A binder at this site on large ribosomal subunit protein uL24, from an unclassified Candidatus Hydrogenedentes, has to cover chemically mixed ground. Small hydrophobic side chains lie among asparagines, threonines and charged residues, spread over strands and loops, so burying the nonpolar surface risks taking water away from polar groups. Here a nanobody was changed one residue at a time, and each variant was compared with the template, the best design up to that point. All structures and effects on binding were computed, and none was measured.

Target sequence: MYIRKKDIVVVTRGRYKGRRGRVLEVYTKKNTLLVEGVNIRKHHTKPGRKSQSGGIIEREAPIHISNVMGWCANVNAPSKILMKKLSDGSRVRIWKVTGETVD

Starting nanobody, numbered sequentially along the chain: QVQLQESGGGVVGPGGSLRLACAFSGRTSSISAIAWFRQTPGEERDFVAAIRMDDDKTSYGDFVEGRFTITRDNAKNTVNLQMNFLKPEDTADYYCAAVVLPSPVYYRFYWGQGTQVTVSS

This is the structural model for those sequences.
């Protein structure tokens, strides 16, 4: 929910557990995201106008948001990200572990 | 596995300076960061500063406003917090913490006993 594009996250379960990476995309309807270097899948491309032969393309496949946690670089630790309402009514994301704003 | 001892707290007037020290021992190679937090009675703990052990990168809480400097003395296994231009609002118990990562996704804080800083008008 509170994870955004460009955040650094750590994978908390599965084959890529412990891998840290930048969030490339967030798919809010499916609660999935792409994490740089995580869940790499090979795709066989077909010959086309710009390529006379097929090839293999590797790219990140979506993982569920429940399999990641934010990475708080200030203290070199994983942390949940919480939403905090400010006195002017605006809302900011904060690191649970430090209470500081997530930029 | 990690032991921490704070020192350097005391009473100082507004605009004054104090230098806190955090001595750490035990399994020090497992420490990924040393941080300072502060707490006033009835309040949540506030992040003050941290230094990462792998690259010495420093970070500060917003209220610090450039007044504090965290540094590391590897020869003495200490991390220091130089606090300048102290305000009454800085009055708190200051805690040193060691952040340890025993696994890729599990971390643990080890805390010192705290040292009191009082800025009196």
């Amino acid at each position: 929910m509170y994870i955004r594009k460009k955040d650094i996250v750590v994978v908390t379960r599965g084959r890529y557990k412990g891998r840290r990476g930048r969030v490339l995309e967030v798919y809010t309807k499916k609660n999935t995201l792409l994490v740089e270097g995580v869940n790499i899948r090979k795709h066989h491309t077909k010959p086309g106008r710009k390529s006379q032969s097929g090839g293999i393309i590797e790219r990140e496949a979506p993982i569920h948001i429940s399999n990641v946690m934010g990475w708080c670089a200030n203290v070199n630790a994983p942390s949940k990200i919480l939403m905090k309402k400010l006195s002017d009514g605006s809302r900011v994301r904060i690191w649970k572990v430090t209470g500081e704003t997530v930029d | 596995q990690v032991q921490l001892q704070e020192s350097g707290g005391g009473v100082v007037g507004p605009g004054g300076s104090l230098r806190l020290a955090c001595a750490f021992s035990g399994r020090t190679s497992s420490i990924s960061a040393i941080a300072w937090f502060r707490q006033t009675p009835g309040e949540e703990r506030d992040f003050v500063a941290a230094i990462r052990m792998d690259d010495d990168k420093t970070s500060y809480g917003d209220f610090v406003e450039g007044r504090f400097t965290i540094t590391r003395d590897n020869a003495k296994n200490t991390v220091n917090l130089q606090m300048n231009f102290l305000k009454p609002e800085d009055t708190a118990d200051y805690y040193c913490a060691a952040v340890v990562l025993p696994s890729p996704v599990y971390y643990r804080f080890y805390w010192g006993q705290g040292t009191q800083v009082t800025v009196s008008s």

In the starting model, the binder's CDR1 and CDR2 met the target's Asn74, Val75 and Asn76. CDR3 reached target Thr12, Lys17 and Gly18 as well as Ala77, Pro78 and Val97. From the framework, Phe47 rested against target Thr98 and Glu100, and Asp62 lay near the like charge of that glutamate.

The first variant, Arg52→Gln in CDR2, gave a large predicted loss. The arginine had lain against target Asn76, and with glutamine the nanobody could no longer be placed with confidence. Glutamine is polar but shorter and uncharged, so the reach or the guanidinium group of arginine may have been needed.

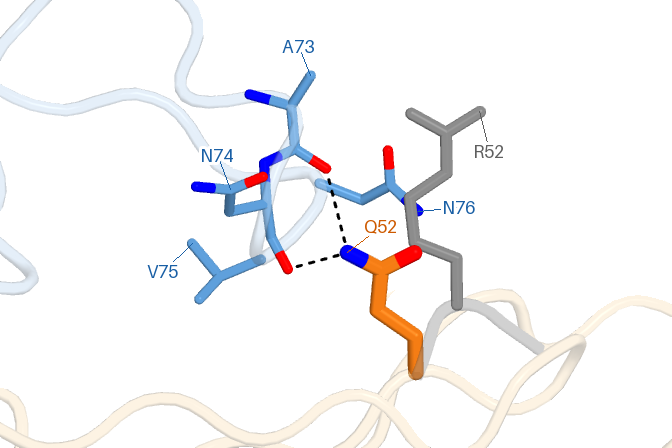
Arg52→Gln beside target Ala73 through Asn76, with the old side chain in gray, the new one in orange and target residues in blue. Dashes in these pictures mark polar contacts in a single prediction; the text counts only contacts that most of the models share.

Ser32→Gly in CDR1 was predicted to bind far more weakly. The serine had used its backbone to hydrogen-bond with target Asn76, whereas the variant had no reliable binding geometry. Glycine retains those backbone atoms, which suggested an indirect cost, perhaps from a more flexible loop or the missing hydroxyl.

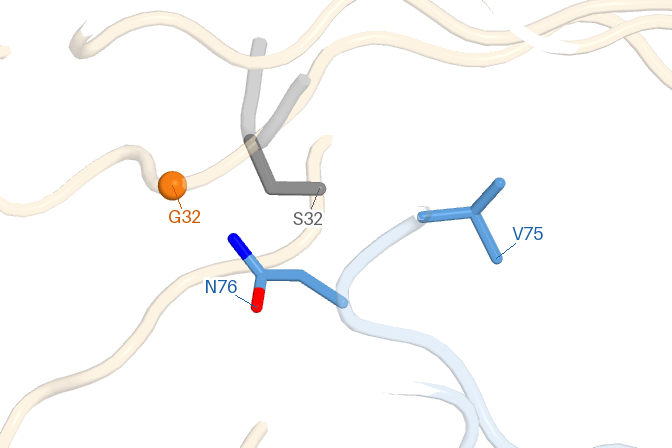
Ser32→Gly, shown with target Val75 and Asn76.

Ser32→Asn, at the same position, was about level with the template by the score. The backbone hydrogen bond gave way to a glancing contact with target Asn76, while binder Leu101 gained packing against target Pro78. These effects may have offset each other. A small polar replacement seemed tolerable, but the template kept serine.

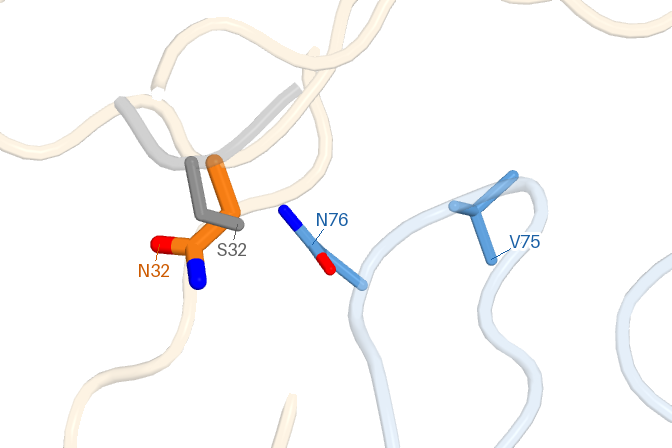
Ser32→Asn next to Val75 and Asn76 of the target.

In CDR3, Pro104→Thr was far inferior by the score. Proline had sat against target Gly18, and the threonine variant yielded no dependable model of the complex. A glycine leaves the target's backbone open to close approach by a ring. Proline also restricts its own backbone, so the change may have disturbed both the local fit and the shape of the loop.

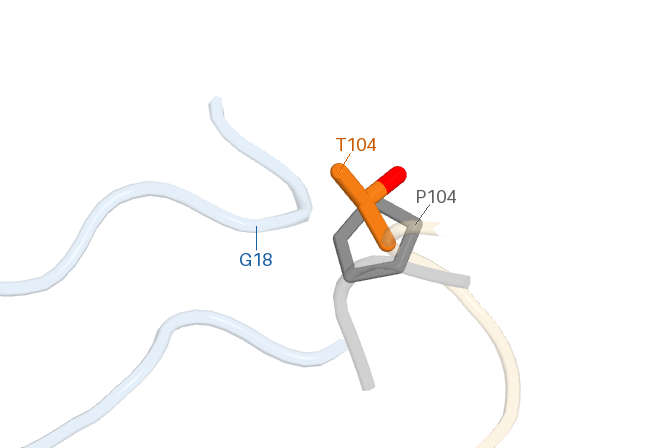
Pro104→Thr near target Gly18, with the variant laid onto the template's pose.

Ala33→Ser in CDR1 produced a large predicted loss. The alanine methyl had packed against target Val75, and with serine the placement of the binder became uncertain. Although only an oxygen was added, a hydroxyl pressed against valine would give up water without finding a partner in that side chain, a plausible source of the penalty.

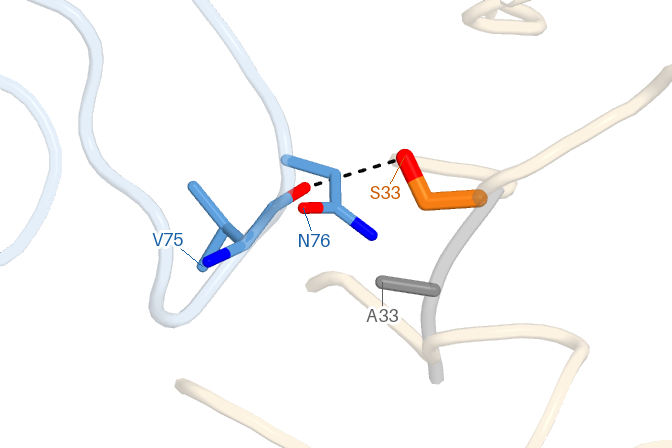
Ala33→Ser with the target's Val75 and Asn76.

The variant carrying Ser32→Ala was predicted to bind much more weakly. Where serine had made its backbone hydrogen bond to target Asn76, no contacts could be trusted for alanine. Since alanine lacks the unusual freedom of glycine, flexibility alone was now a poor explanation. The two tolerated residues, serine and asparagine, shared a side chain capable of hydrogen bonding.

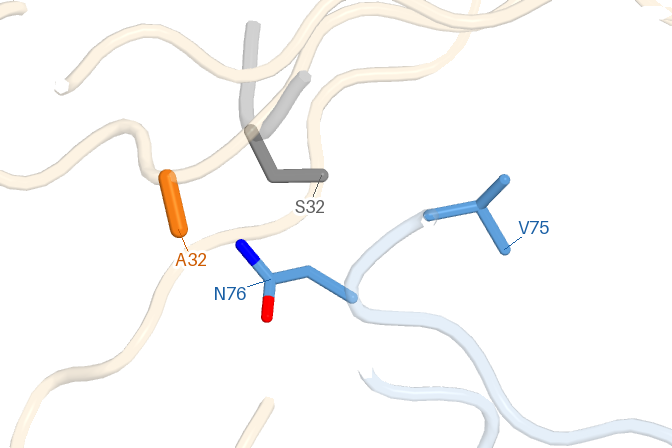
Ser32→Ala alongside target Val75 and Asn76.

Tyr107→Glu in CDR3 gave a predicted gain. Tyrosine had covered target Ala77, Pro78 and Val97, and glutamate kept the packing on Ala77 and Pro78 only. Elsewhere, binder Ser59 lost its hydrogen bond to target Asn74. These contacts did not explain the improvement, though they suggested that the methylenes of glutamate could supply enough packing without an aromatic ring. The Glu107 variant became the template.

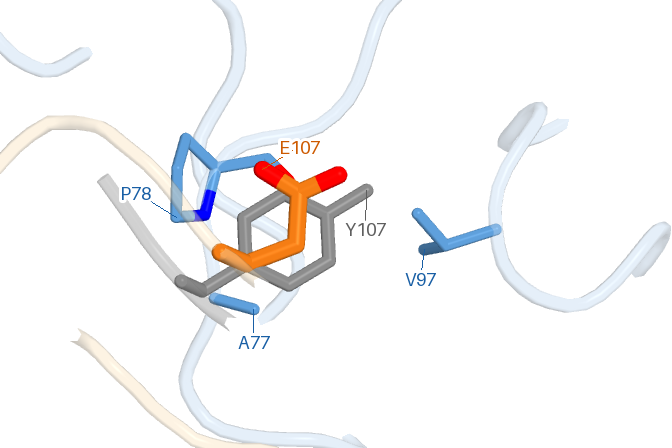
Tyr107→Glu with target Ala77, Pro78 and Val97.

On this new template, Ser32→Ala was again far inferior by the score. The serine here had been hydrogen-bonded to the backbone of target Asn76, and the alanine variant could not be positioned reliably. A methyl group cannot stand in for a hydroxyl in such a bond, which strengthened the inference that this position needed a polar side chain.

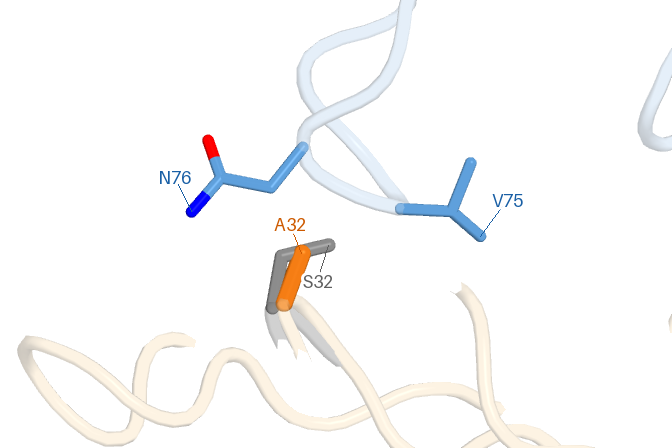
Ser32→Ala superimposed on the template's pose, with target Val75 and Asn76.

Changing CDR3 by Phe109→Leu brought a large predicted loss. The phenyl ring had rested on target Val97, and no convincing arrangement emerged with leucine. Both residues are hydrophobic, so that property was apparently insufficient. The longer reach and flat face of phenylalanine may have suited the valine or helped to support the loop.

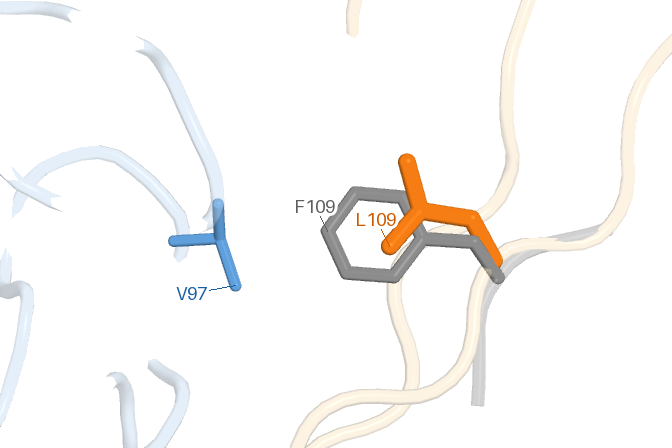
Phe109→Leu beside target Val97, with the variant overlaid on the template's pose.

Glu107→Arg left predicted binding essentially unchanged. Arginine retained the packing on target Ala77 and Pro78, reached Val97 and added a hydrogen bond to the backbone of Pro78. The extra contacts brought no net benefit, and Glu107 stayed in the template. With opposite charges faring alike, the earlier gain over tyrosine was unlikely to depend on negative charge. A long, flexible side chain with a polar tip was the common feature.

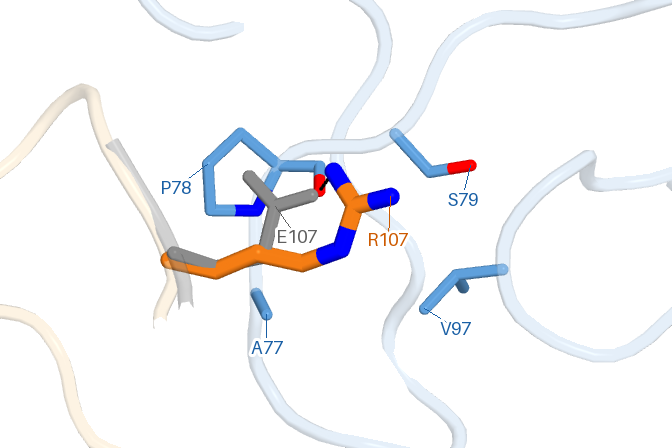
Glu107→Arg among target Ala77, Pro78, Ser79 and Val97.

Ala35→Tyr in CDR1 was predicted to bind far more weakly than the template. Alanine had only grazed target Val75, and the tyrosine variant had no well-defined position on the target. A light contact need not mean that there is room to fill, and the large ring probably crowded either the target loop or neighbouring binder residues.

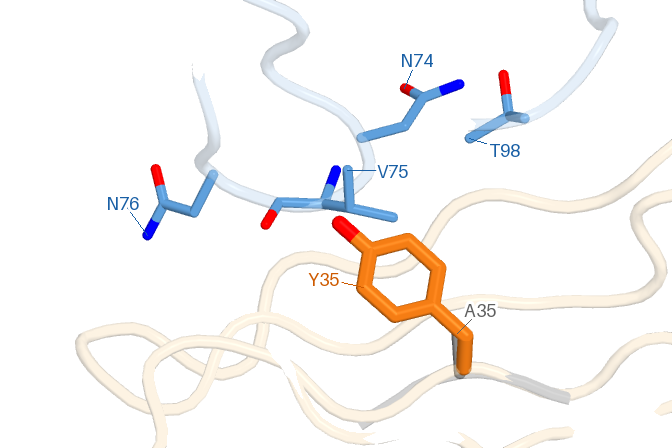
Ala35→Tyr laid onto the template's pose, with target Asn74, Val75, Asn76 and Thr98.

Nearby, Ala33→Thr proved far inferior by the score. The template's contact between alanine and target Val75 was replaced by a model too uncertain to interpret. Threonine offers a methyl group of its own, but it also brings a branch and a hydroxyl close to the backbone, either of which could have spoiled a snug nonpolar fit.

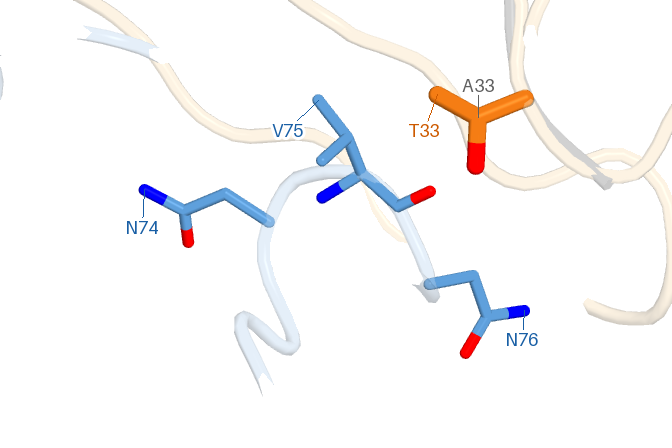
Ala33→Thr in the template's pose, shown with target Asn74, Val75 and Asn76.

Ala33→Ser, now combined with Glu107, repeated its large predicted loss. Once more, exchanging the methyl that faced target Val75 left the complex poorly determined. Serine is unbranched, so branching could not account for all the results here. Both replacements were larger and more polar than alanine, and these variants did not separate the two effects.

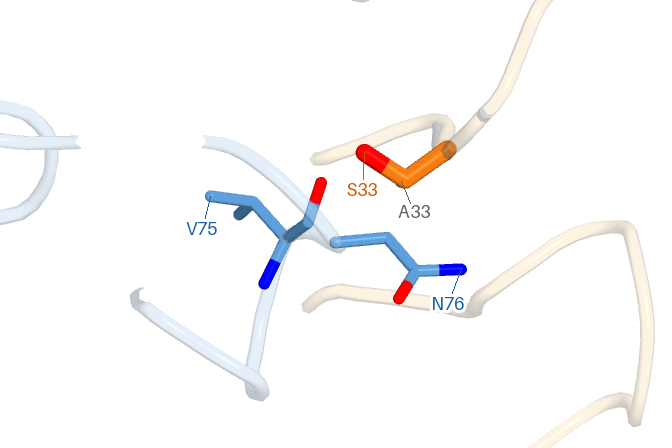
Ala33→Ser overlaid on the template's pose beside target Val75 and Asn76.

With Tyr106→Ser in CDR3, the nanobody was predicted to bind more tightly. Tyrosine and serine each made only marginal contact with target Pro78, so the contacts offered no explanation. Removing a bulky ring that did little at the interface may have let the loop settle differently. Ser106 was carried forward with Glu107 as the new template.

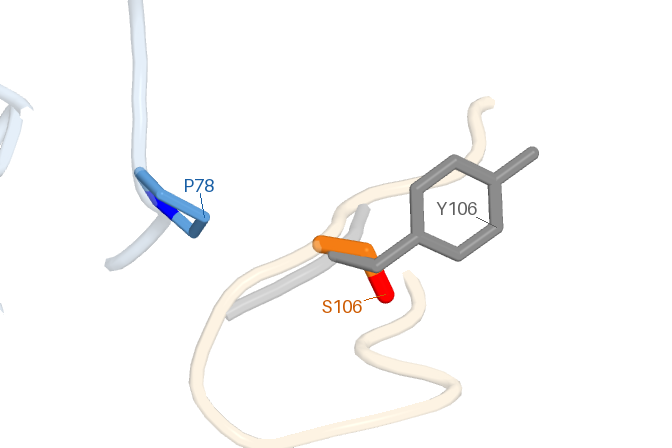
Tyr106→Ser near Pro78 of the target.

Arg52→Leu in CDR2 was far inferior to that template by the score. Arginine had both packed against target Asn76 and hydrogen-bonded to the backbone of target Ala73, while leucine gave no trustworthy placement. Leucine has no side-chain donor, and glutamine, which has one, had also fared badly. Together they suggested a need for length combined with hydrogen bonding.

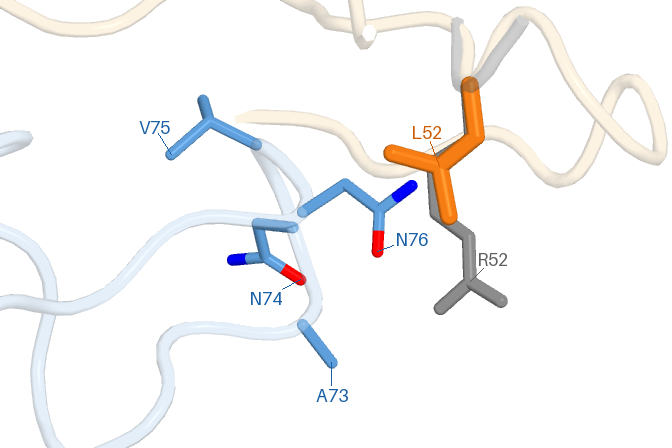
Arg52→Leu superimposed on the template's pose, with target Ala73 through Asn76.

Ser59→Phe, also in CDR2, resulted in a large predicted loss. Serine had nestled against target Asn74 and hydrogen-bonded to its backbone, but phenylalanine found no consistent partner. The binder shifted on the target, losing the bond from its Arg52 to target Ala73 and the packing that its Glu107 had by then made on target Val97. Replacing a small hydroxyl-bearing side chain with a ring probably prevented the close approach of CDR2.

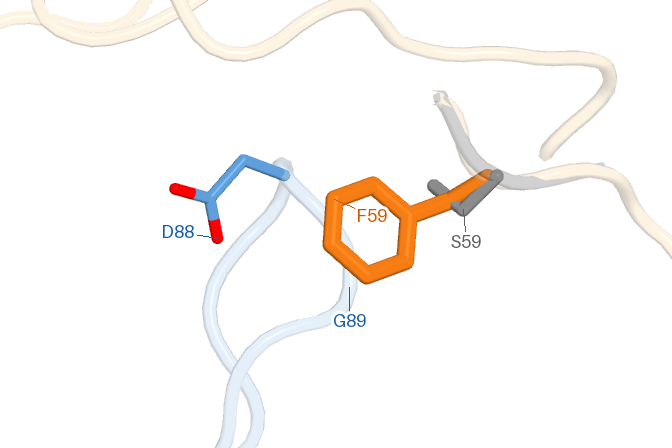
Ser59→Phe with target Asp88 and Gly89, the template binder laid onto the variant's pose.

The best design overall carried Tyr106→Ser and Tyr107→Glu. It was far superior to the starting nanobody by the score, and its interface was modelled with confidence.

Final sequence: QVQLQESGGGVVGPGGSLRLACAFSGRTSSISAIAWFRQTPGEERDFVAAIRMDDDKTSYGDFVEGRFTITRDNAKNTVNLQMNFLKPEDTADYYCAAVVLPSPVSERFYWGQGTQVTVSS

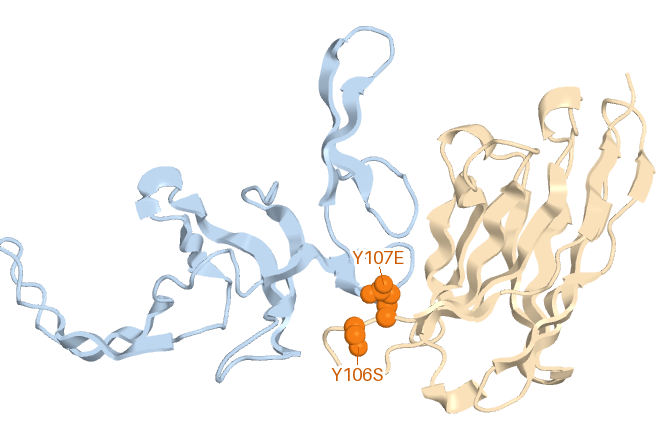
The whole final complex, with the target in pale blue, the binder in pale orange and the side chains from Tyr106→Ser and Tyr107→Glu as orange spheres.

Taken together, the predictions favored a close, largely polar fit around target Ala73 through Asn76. In the final model, binder Ser32 hydrogen-bonded to both the backbone and side chain of target Asn76, which also bonded with binder Asp54. The long Arg52 and small Ser59 of the binder engaged the target backbone at Ala73 and Asn74, respectively. Position 32 appeared to need a small polar residue, whereas position 33, facing target Val75, did best with alanine.

The favored design also kept its nonpolar packing, with binder Phe109 on target Val97, Leu101 on Ala77, Val105 on Thr12 and Lys17, and framework Phe37 and Phe47 on Thr98, although of these only Phe109 was varied. Within CDR3, the predictions preferred proline at 104, serine over tyrosine at 106, and a long, flexible residue of either charge at 107. They argued against aromatic bulk at 35 or 59, a hydroxyl at 33, removing the polar group at 32, and shortening Arg52 or Phe109.